Biochemist: The target is ribosomal protein L14E/L6E/L27E from Lachnospiraceae: MLEIERGMVVKSLAGHDKTQLYVIISVEGEYVYLADGKCRTMDHLKKKKKKHIQLTSYVDEDIRLGGRIENSSIRKLLKSVAAKQELEIQS

The starting nanobody, numbered sequentially, is: QVQLVESGGGLVQAGGSLRLSCAASGSNFRPNLMGWYRQAPGKQRELVAVILSSGDPNYADSVEGRSTISSDNAKNTVYLQLSSLKPEDTAVYYCNALIQFLDGDNSARDYWGQGTQVTVSS

Co-folded model of the target and the binder:
Amino acid sequence: MLEIERGMVVKSLAGHDKTQLYVIISVEGEYVYLADGKCRTMDHLKKKKKKHIQLTSYVDEDIRLGGRIENSSIRKLLKSVAAKQELEIQS
Amino acid sequence: QVQLVESGGGLVQAGGSLRLSCAASGSNFRPNLMGWYRQAPGKQRELVAVILSSGDPNYADSVEGRSTISSDNAKNTVYLQLSSLKPEDTAVYYCNALIQFLDGDNSARDYWGQGTQVTVSS
């Protein structure tokens, strides 16, 4: 059974930010708290319901394991994931 | 360096109330998501309540309706008011905070308090 966990990269399914990528910083009940390192930095997390996100296959192991989280690293992570997903669509 | 200072735990009769406090101290930081978790003997640690610095709270079902989480952003402090306490609320309560440092890369880290015992007698 796949659980929604910290460090997973997700895509928004609803709202003004539909299709945006985020990384999960915290999971609390029916909600996840998200960052993109850009508009949604670690001090401005986005709160969303679990049902309004779609998991990707990408996980950042440093974030999952509870290390120091840098906004620049999140930006680089999400840029890399976006590029990889673009290639998968075109194949 | 940031420290979380907890207060407000103790022994209370069933039906009573407690207010827990958690202050983040230090310099050059900005908290955002703060809150409380608890762990009773033989059970997994569970959410009690969290709040964003915007004032947007999230409560576990087990305490909704009889708890209030609030924050004082000027003091980097969160409060948890528990009322109508029951013996099943007996646990160690832990403060947690996600703190962004105002450094060159704006790094962030989770911090945990040492925990405070809340005991509810019948």

All structures and binding effects here are computed, and only experiments could confirm them.

What does methionine in place of the binder's Asn32 do?

Structural biologist: Asn32, in CDR1, rests against the target's Asp43. The variant scores far below the starting design, with no reliable pose predicted. The longer side chain may not fit there.

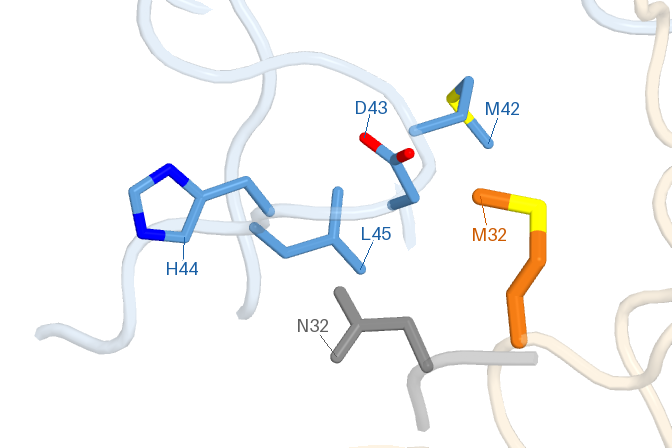
Methionine in place of Asn32 near target Met42, Asp43 and Leu45, with the old side chain gray, the new orange and target residues blue. Here and below, any dashes link polar atoms that lie close in one sampled model; a bond that most other predictions lack is treated as absent in the text.

Biochemist: And arginine in place of Gln100, in CDR3?

Structural biologist: Gln100 lies against target Asp43 and hydrogen-bonds to its backbone. Predicted binding is much weaker, and the placement becomes uncertain. Arginine complements the charge but may be too long to preserve that bond.

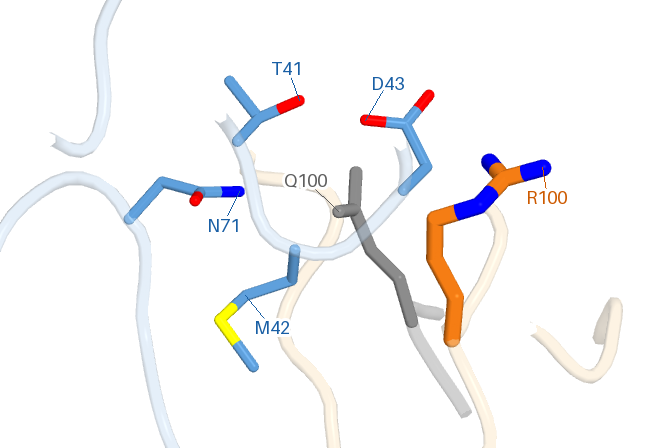
Arginine in place of Gln100, near target Met42 and Asp43.

Biochemist: What about histidine in place of Pro31?

Structural biologist: This CDR1 proline makes no lasting target contact. The variant is predicted to bind better and becomes the parent, the design that later mutations build on. Histidine makes no lasting contact either, but binder Asn32 gains a hydrogen bond to the target's Leu45 backbone, and Gln100 one to target Asp43. Removing proline's constraint may let the loop settle.

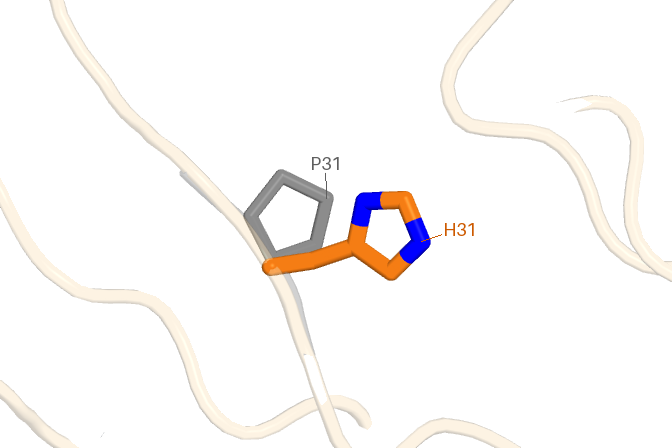
Histidine in place of Pro31, with no target residue close enough to draw.

Biochemist: Lysine in place of Asp103?

Structural biologist: In the parent, this CDR3 aspartate only grazes target Arg68. The variant scores below the parent, which stays. Lysine finds no steady partner, and binder Gln100 loses its new bond to target Asp43. A positive charge near Arg68 may be unwelcome.

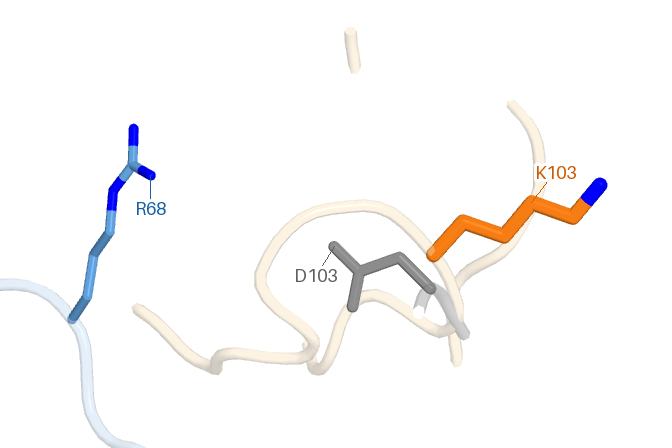
Lysine in place of Asp103, near target Arg68.

Biochemist: How does leucine in place of Asp56 fare?

Structural biologist: Asp56, in CDR2, forms a salt bridge with target Lys47. The mutation is predicted to destabilize the complex severely, leaving no dependable pose. Leucine is similar in size but uncharged, so the ion pair probably matters.

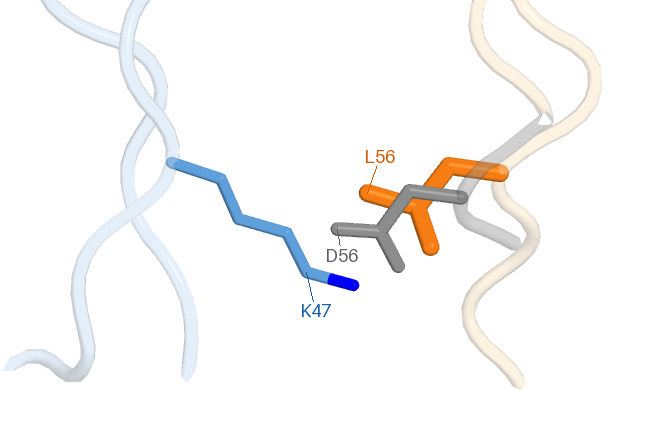
Leucine in place of Asp56, near target Lys47.

Biochemist: And lysine in place of Asp105?

Structural biologist: This CDR3 aspartate sits near target Glu70, a like charge. The variant scores level with the parent and is not kept. Lysine only brushes Glu70, so the charge reversal apparently creates no useful pairing.

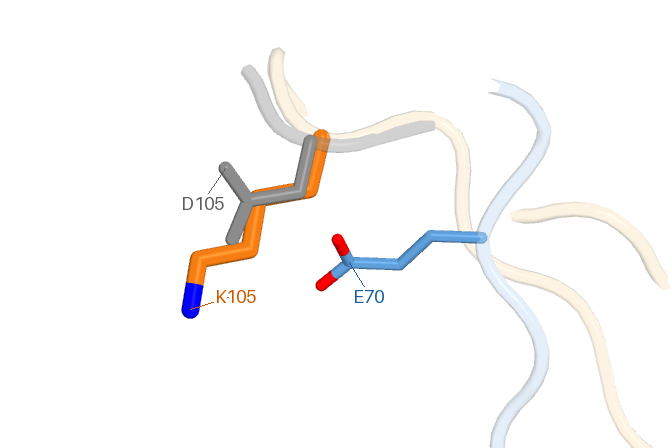
Lysine in place of Asp105, near target Glu70.

Biochemist: What happens with tyrosine in place of Ala108?

Structural biologist: Ala108, in CDR3, nestles against target Met42 and bonds backbone to backbone with Ile69. The variant comes out far behind in the prediction, without a trustworthy pose. Such a close approach probably leaves little room for a ring.

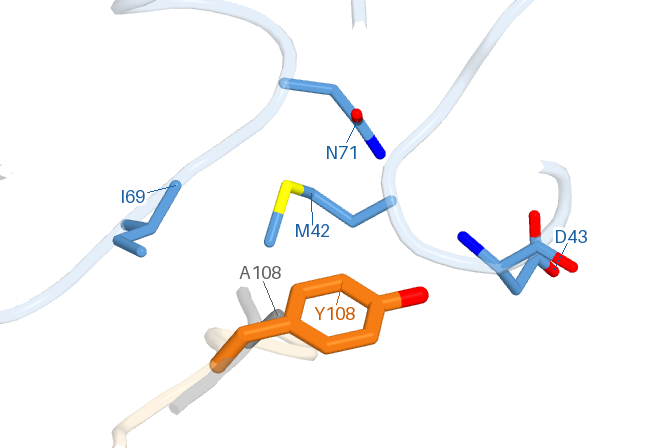
Tyrosine in place of Ala108, near target Met42 and Ile69.

Biochemist: Asparagine in place of the neighboring Ser107?

Structural biologist: The serine hydrogen-bonds to target Arg68 and lies against both it and Glu70. Predicted binding is far weaker, with no clear docking position. Asparagine is also polar, so its extra bulk may be the problem.

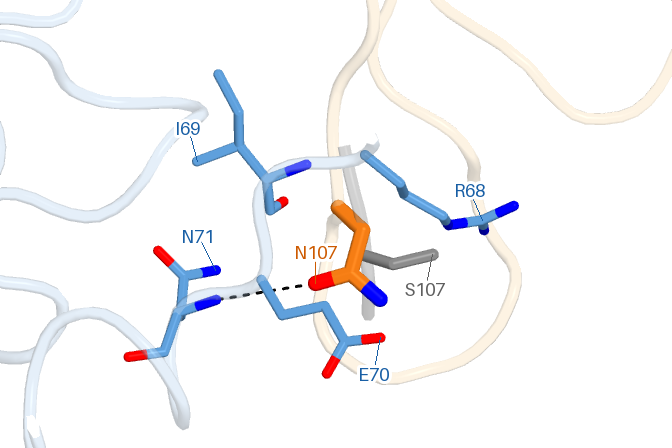
Asparagine in place of Ser107, near target Arg68 and Glu70.

Biochemist: What about proline in place of Arg30, in CDR1?

Structural biologist: Arg30 makes a salt bridge with target Asp43. Predicted binding is about unchanged, so the parent stays. Proline has no steady contact, and binder Gln100 loses its bonds to Asp43. Meanwhile binder Val50 gains contact with target Glu28, and Asp105 with target Asn71, which may compensate.

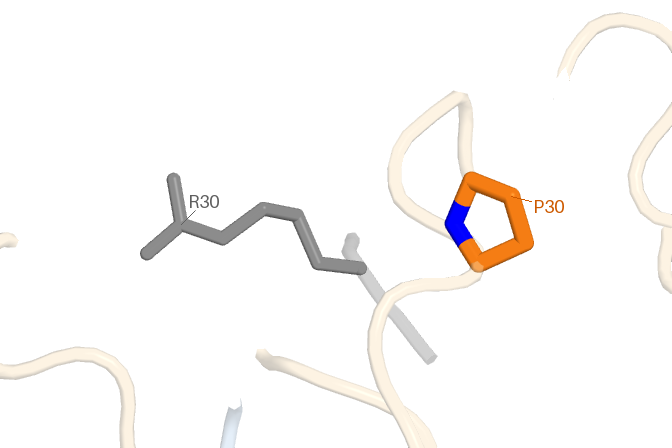
Proline in place of Arg30, with the old binder overlaid on the new pose and no target residue near enough to draw.

Biochemist: And glycine in place of Asn32?

Structural biologist: Asn32 now touches target Asp43 and hydrogen-bonds to the backbones of Asp43 and Leu45. The variant comes out ahead in the prediction and is the new parent. Glycine only skims target Met42 and Asp43, and binder Leu33 and Leu98 lose contact with Leu45, so contacts don't explain the gain. Given the methionine result, this position may favor smallness or flexibility.

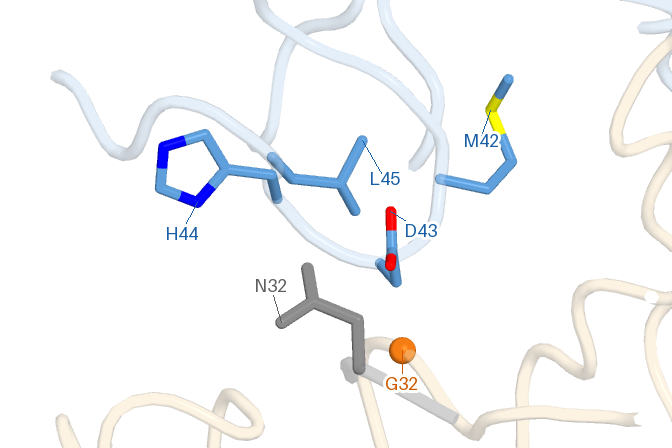
Glycine in place of Asn32, near target Met42, Asp43 and Leu45.

Biochemist: Histidine in place of Leu33?

Structural biologist: This CDR1 leucine leans on target Tyr33. The variant is predicted to bind much worse, and no convincing pose emerges. A polar ring probably suits that aromatic surface less well than a hydrophobic leucine.

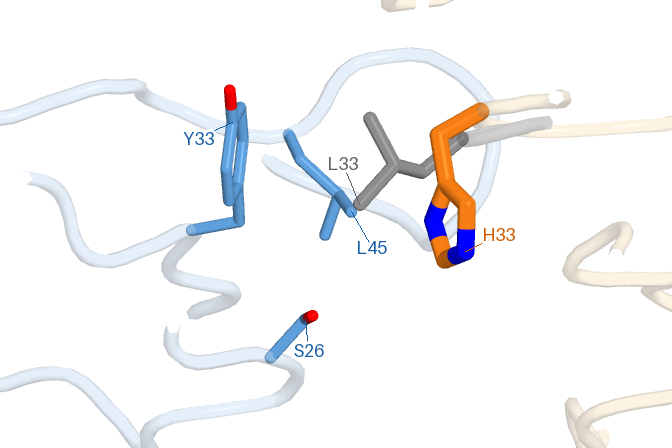
Histidine in place of Leu33, overlaid on the parent's pose near target Tyr33 and Leu45.

Biochemist: What does isoleucine in place of Ser107 do?

Structural biologist: In this parent, serine lies against target Arg68 and Glu70. The variant scores far below it. Isoleucine keeps those contacts, but binder Asp105 loses its hold on target Glu70 and Ser72, and Gln100 its bond to target Asp43. As with asparagine, extra bulk may displace the loop.

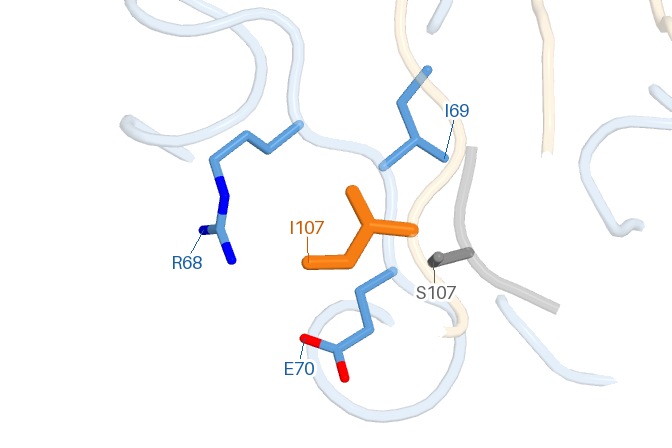
Isoleucine in place of Ser107, near target Arg68 and Glu70.

Biochemist: And phenylalanine in place of Asp105?

Structural biologist: Asp105 now lies along target Glu70, Asn71 and Ser72, hydrogen-bonding to Asn71 and Ser72. Predicted binding is weaker, so the parent stands. The ring only grazes Glu70 and Asn71, and binder Arg109 approaches the like charge of target Arg68. Since lysine is tolerated in an earlier parent, polarity may matter more than charge.

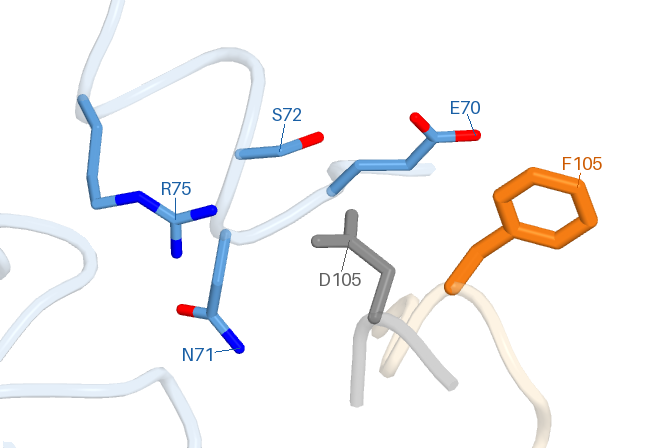
Phenylalanine in place of Asp105, near target Glu70, Asn71 and Ser72.

Biochemist: How about arginine in place of Ser53, in CDR2?

Structural biologist: Ser53 hydrogen-bonds to the backbone of target Asp43. The mutation is predicted to stabilize the complex and is carried forward. Arginine rests against Asp43, although binder Gln100 loses its bond there and Asp105 loses contacts with target Glu70 and Ser72. Charge attraction may help, though no salt bridge appears.

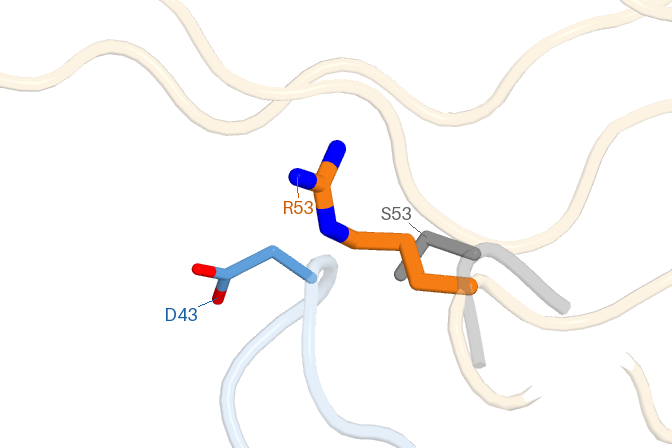
Arginine in place of Ser53, near target Asp43.

Biochemist: Phenylalanine in place of Asp110?

Structural biologist: This CDR3 aspartate forms a salt bridge with target Arg6. The variant scores above the parent and replaces it. The ring settles against Ile25 on a target strand, and covering that hydrophobic side chain plausibly outweighs the lost ion pair.

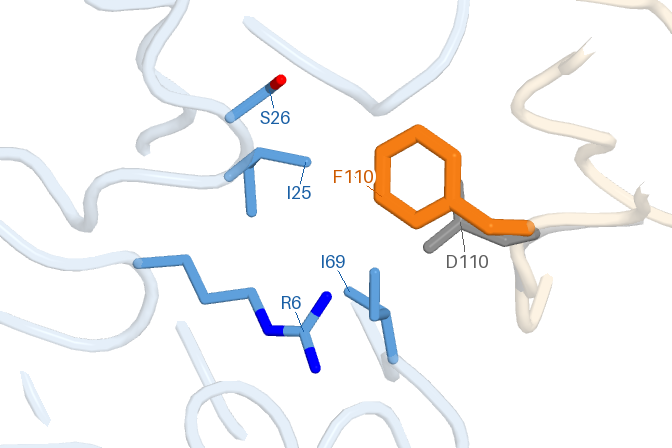
Phenylalanine in place of Asp110, near target Arg6 and Ile25.

Biochemist: And glutamine in place of Asn106?

Structural biologist: This CDR3 residue uses its backbone to hydrogen-bond with target Asn71. The prediction is essentially a tie, and asparagine stays. Glutamine has no persistent contact, and binder Gln100 loses a bond to the target's Met42 backbone, suggesting that neither bond is decisive.

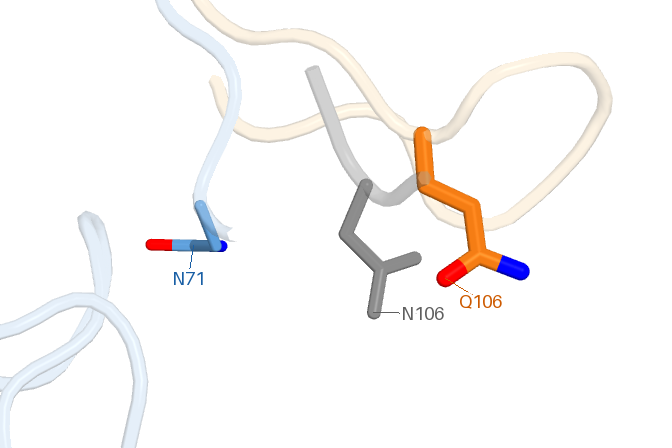
Glutamine in place of Asn106, near target Asn71.

Biochemist: What does tyrosine in place of Ala108 do in this parent?

Structural biologist: Alanine still touches target Met42 and shares a backbone bond with Ile69. The variant falls far behind in the prediction. Tyrosine keeps that bond and touches both residues, but binder Arg30 and Arg53 lose their packing against target Asp43, as does Asp56 against target Lys47. The ring may lever the other loops away.

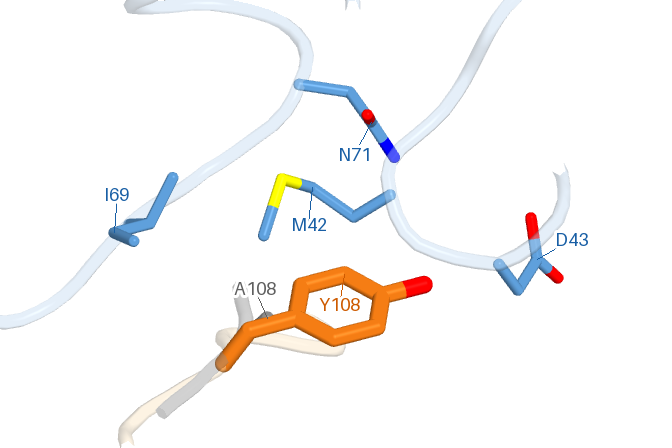
Tyrosine in place of Ala108, beside target Met42 and Ile69.

Biochemist: Methionine in place of Arg109?

Structural biologist: This CDR3 arginine lies against target Arg68. The variant scores on a par with the parent, which is retained. Methionine just brushes target Gly66 and Gly67, so lost packing may offset any relief from like charges.

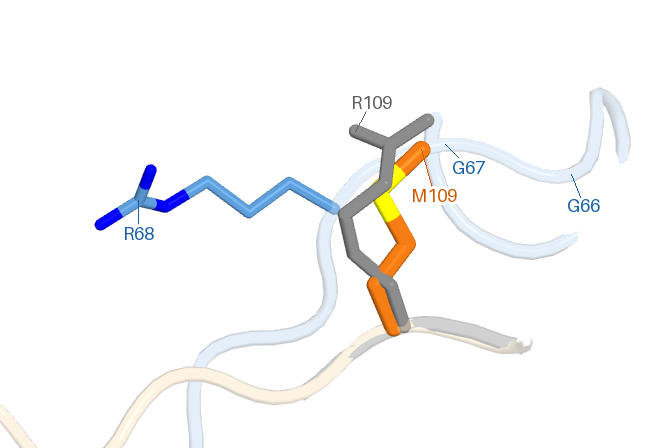
Methionine in place of Arg109, near target Gly66, Gly67 and Arg68.

Biochemist: And phenylalanine in place of Val50?

Structural biologist: Val50, in CDR2, sits against target Tyr33. The variant is predicted to bind far worse. The ring contacts target Glu28 instead, probably because it is too large for valine's spot.

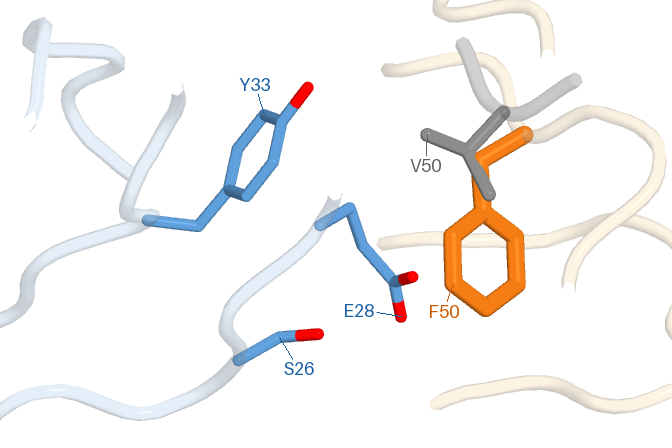
Phenylalanine in place of Val50, near target Glu28 and Tyr33.

Biochemist: Which design is best overall?

Structural biologist: The one combining His31, Gly32, Arg53 and Phe110 scores far above the start, with a confidently predicted interface: QVQLVESGGGLVQAGGSLRLSCAASGSNFRHGLMGWYRQAPGKQRELVAVILRSGDPNYADSVEGRSTISSDNAKNTVYLQLSSLKPEDTAVYYCNALIQFLDGDNSARFYWGQGTQVTVSS

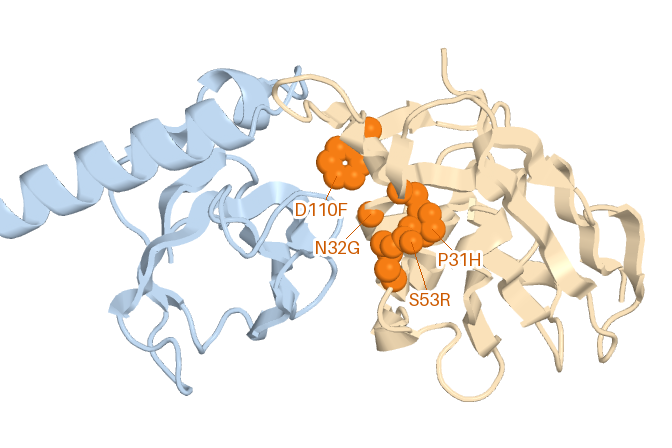
The final complex, with the target pale blue, the binder pale orange and side chains that differ from the start as orange spheres.

Biochemist: So what does this target want from a binder?

Structural biologist: The predictions favor compact hydrophobic residues at binder positions 33 and 50 against target Tyr33, and an aromatic ring at 110 against target Ile25. They favor aspartate at 56 for target Lys47, and glutamine at 100 and arginine at 53 around target Asp43. Binder Tyr37 and Asn58 also hydrogen-bond to target Glu28, though neither is varied here.

Small side chains do best at 107 and 108, where CDR3 runs along target Arg68 to Glu70. In CDR1, glycine is favored at 32 and histidine over proline at 31, while positions 30, 106 and 109 each tolerate the substitution tried.

The predictions argue against added bulk at 32, 50, 100, 107 and 108, a polar ring at 33, losing the charge at 56, lysine at 103 and phenylalanine at 105.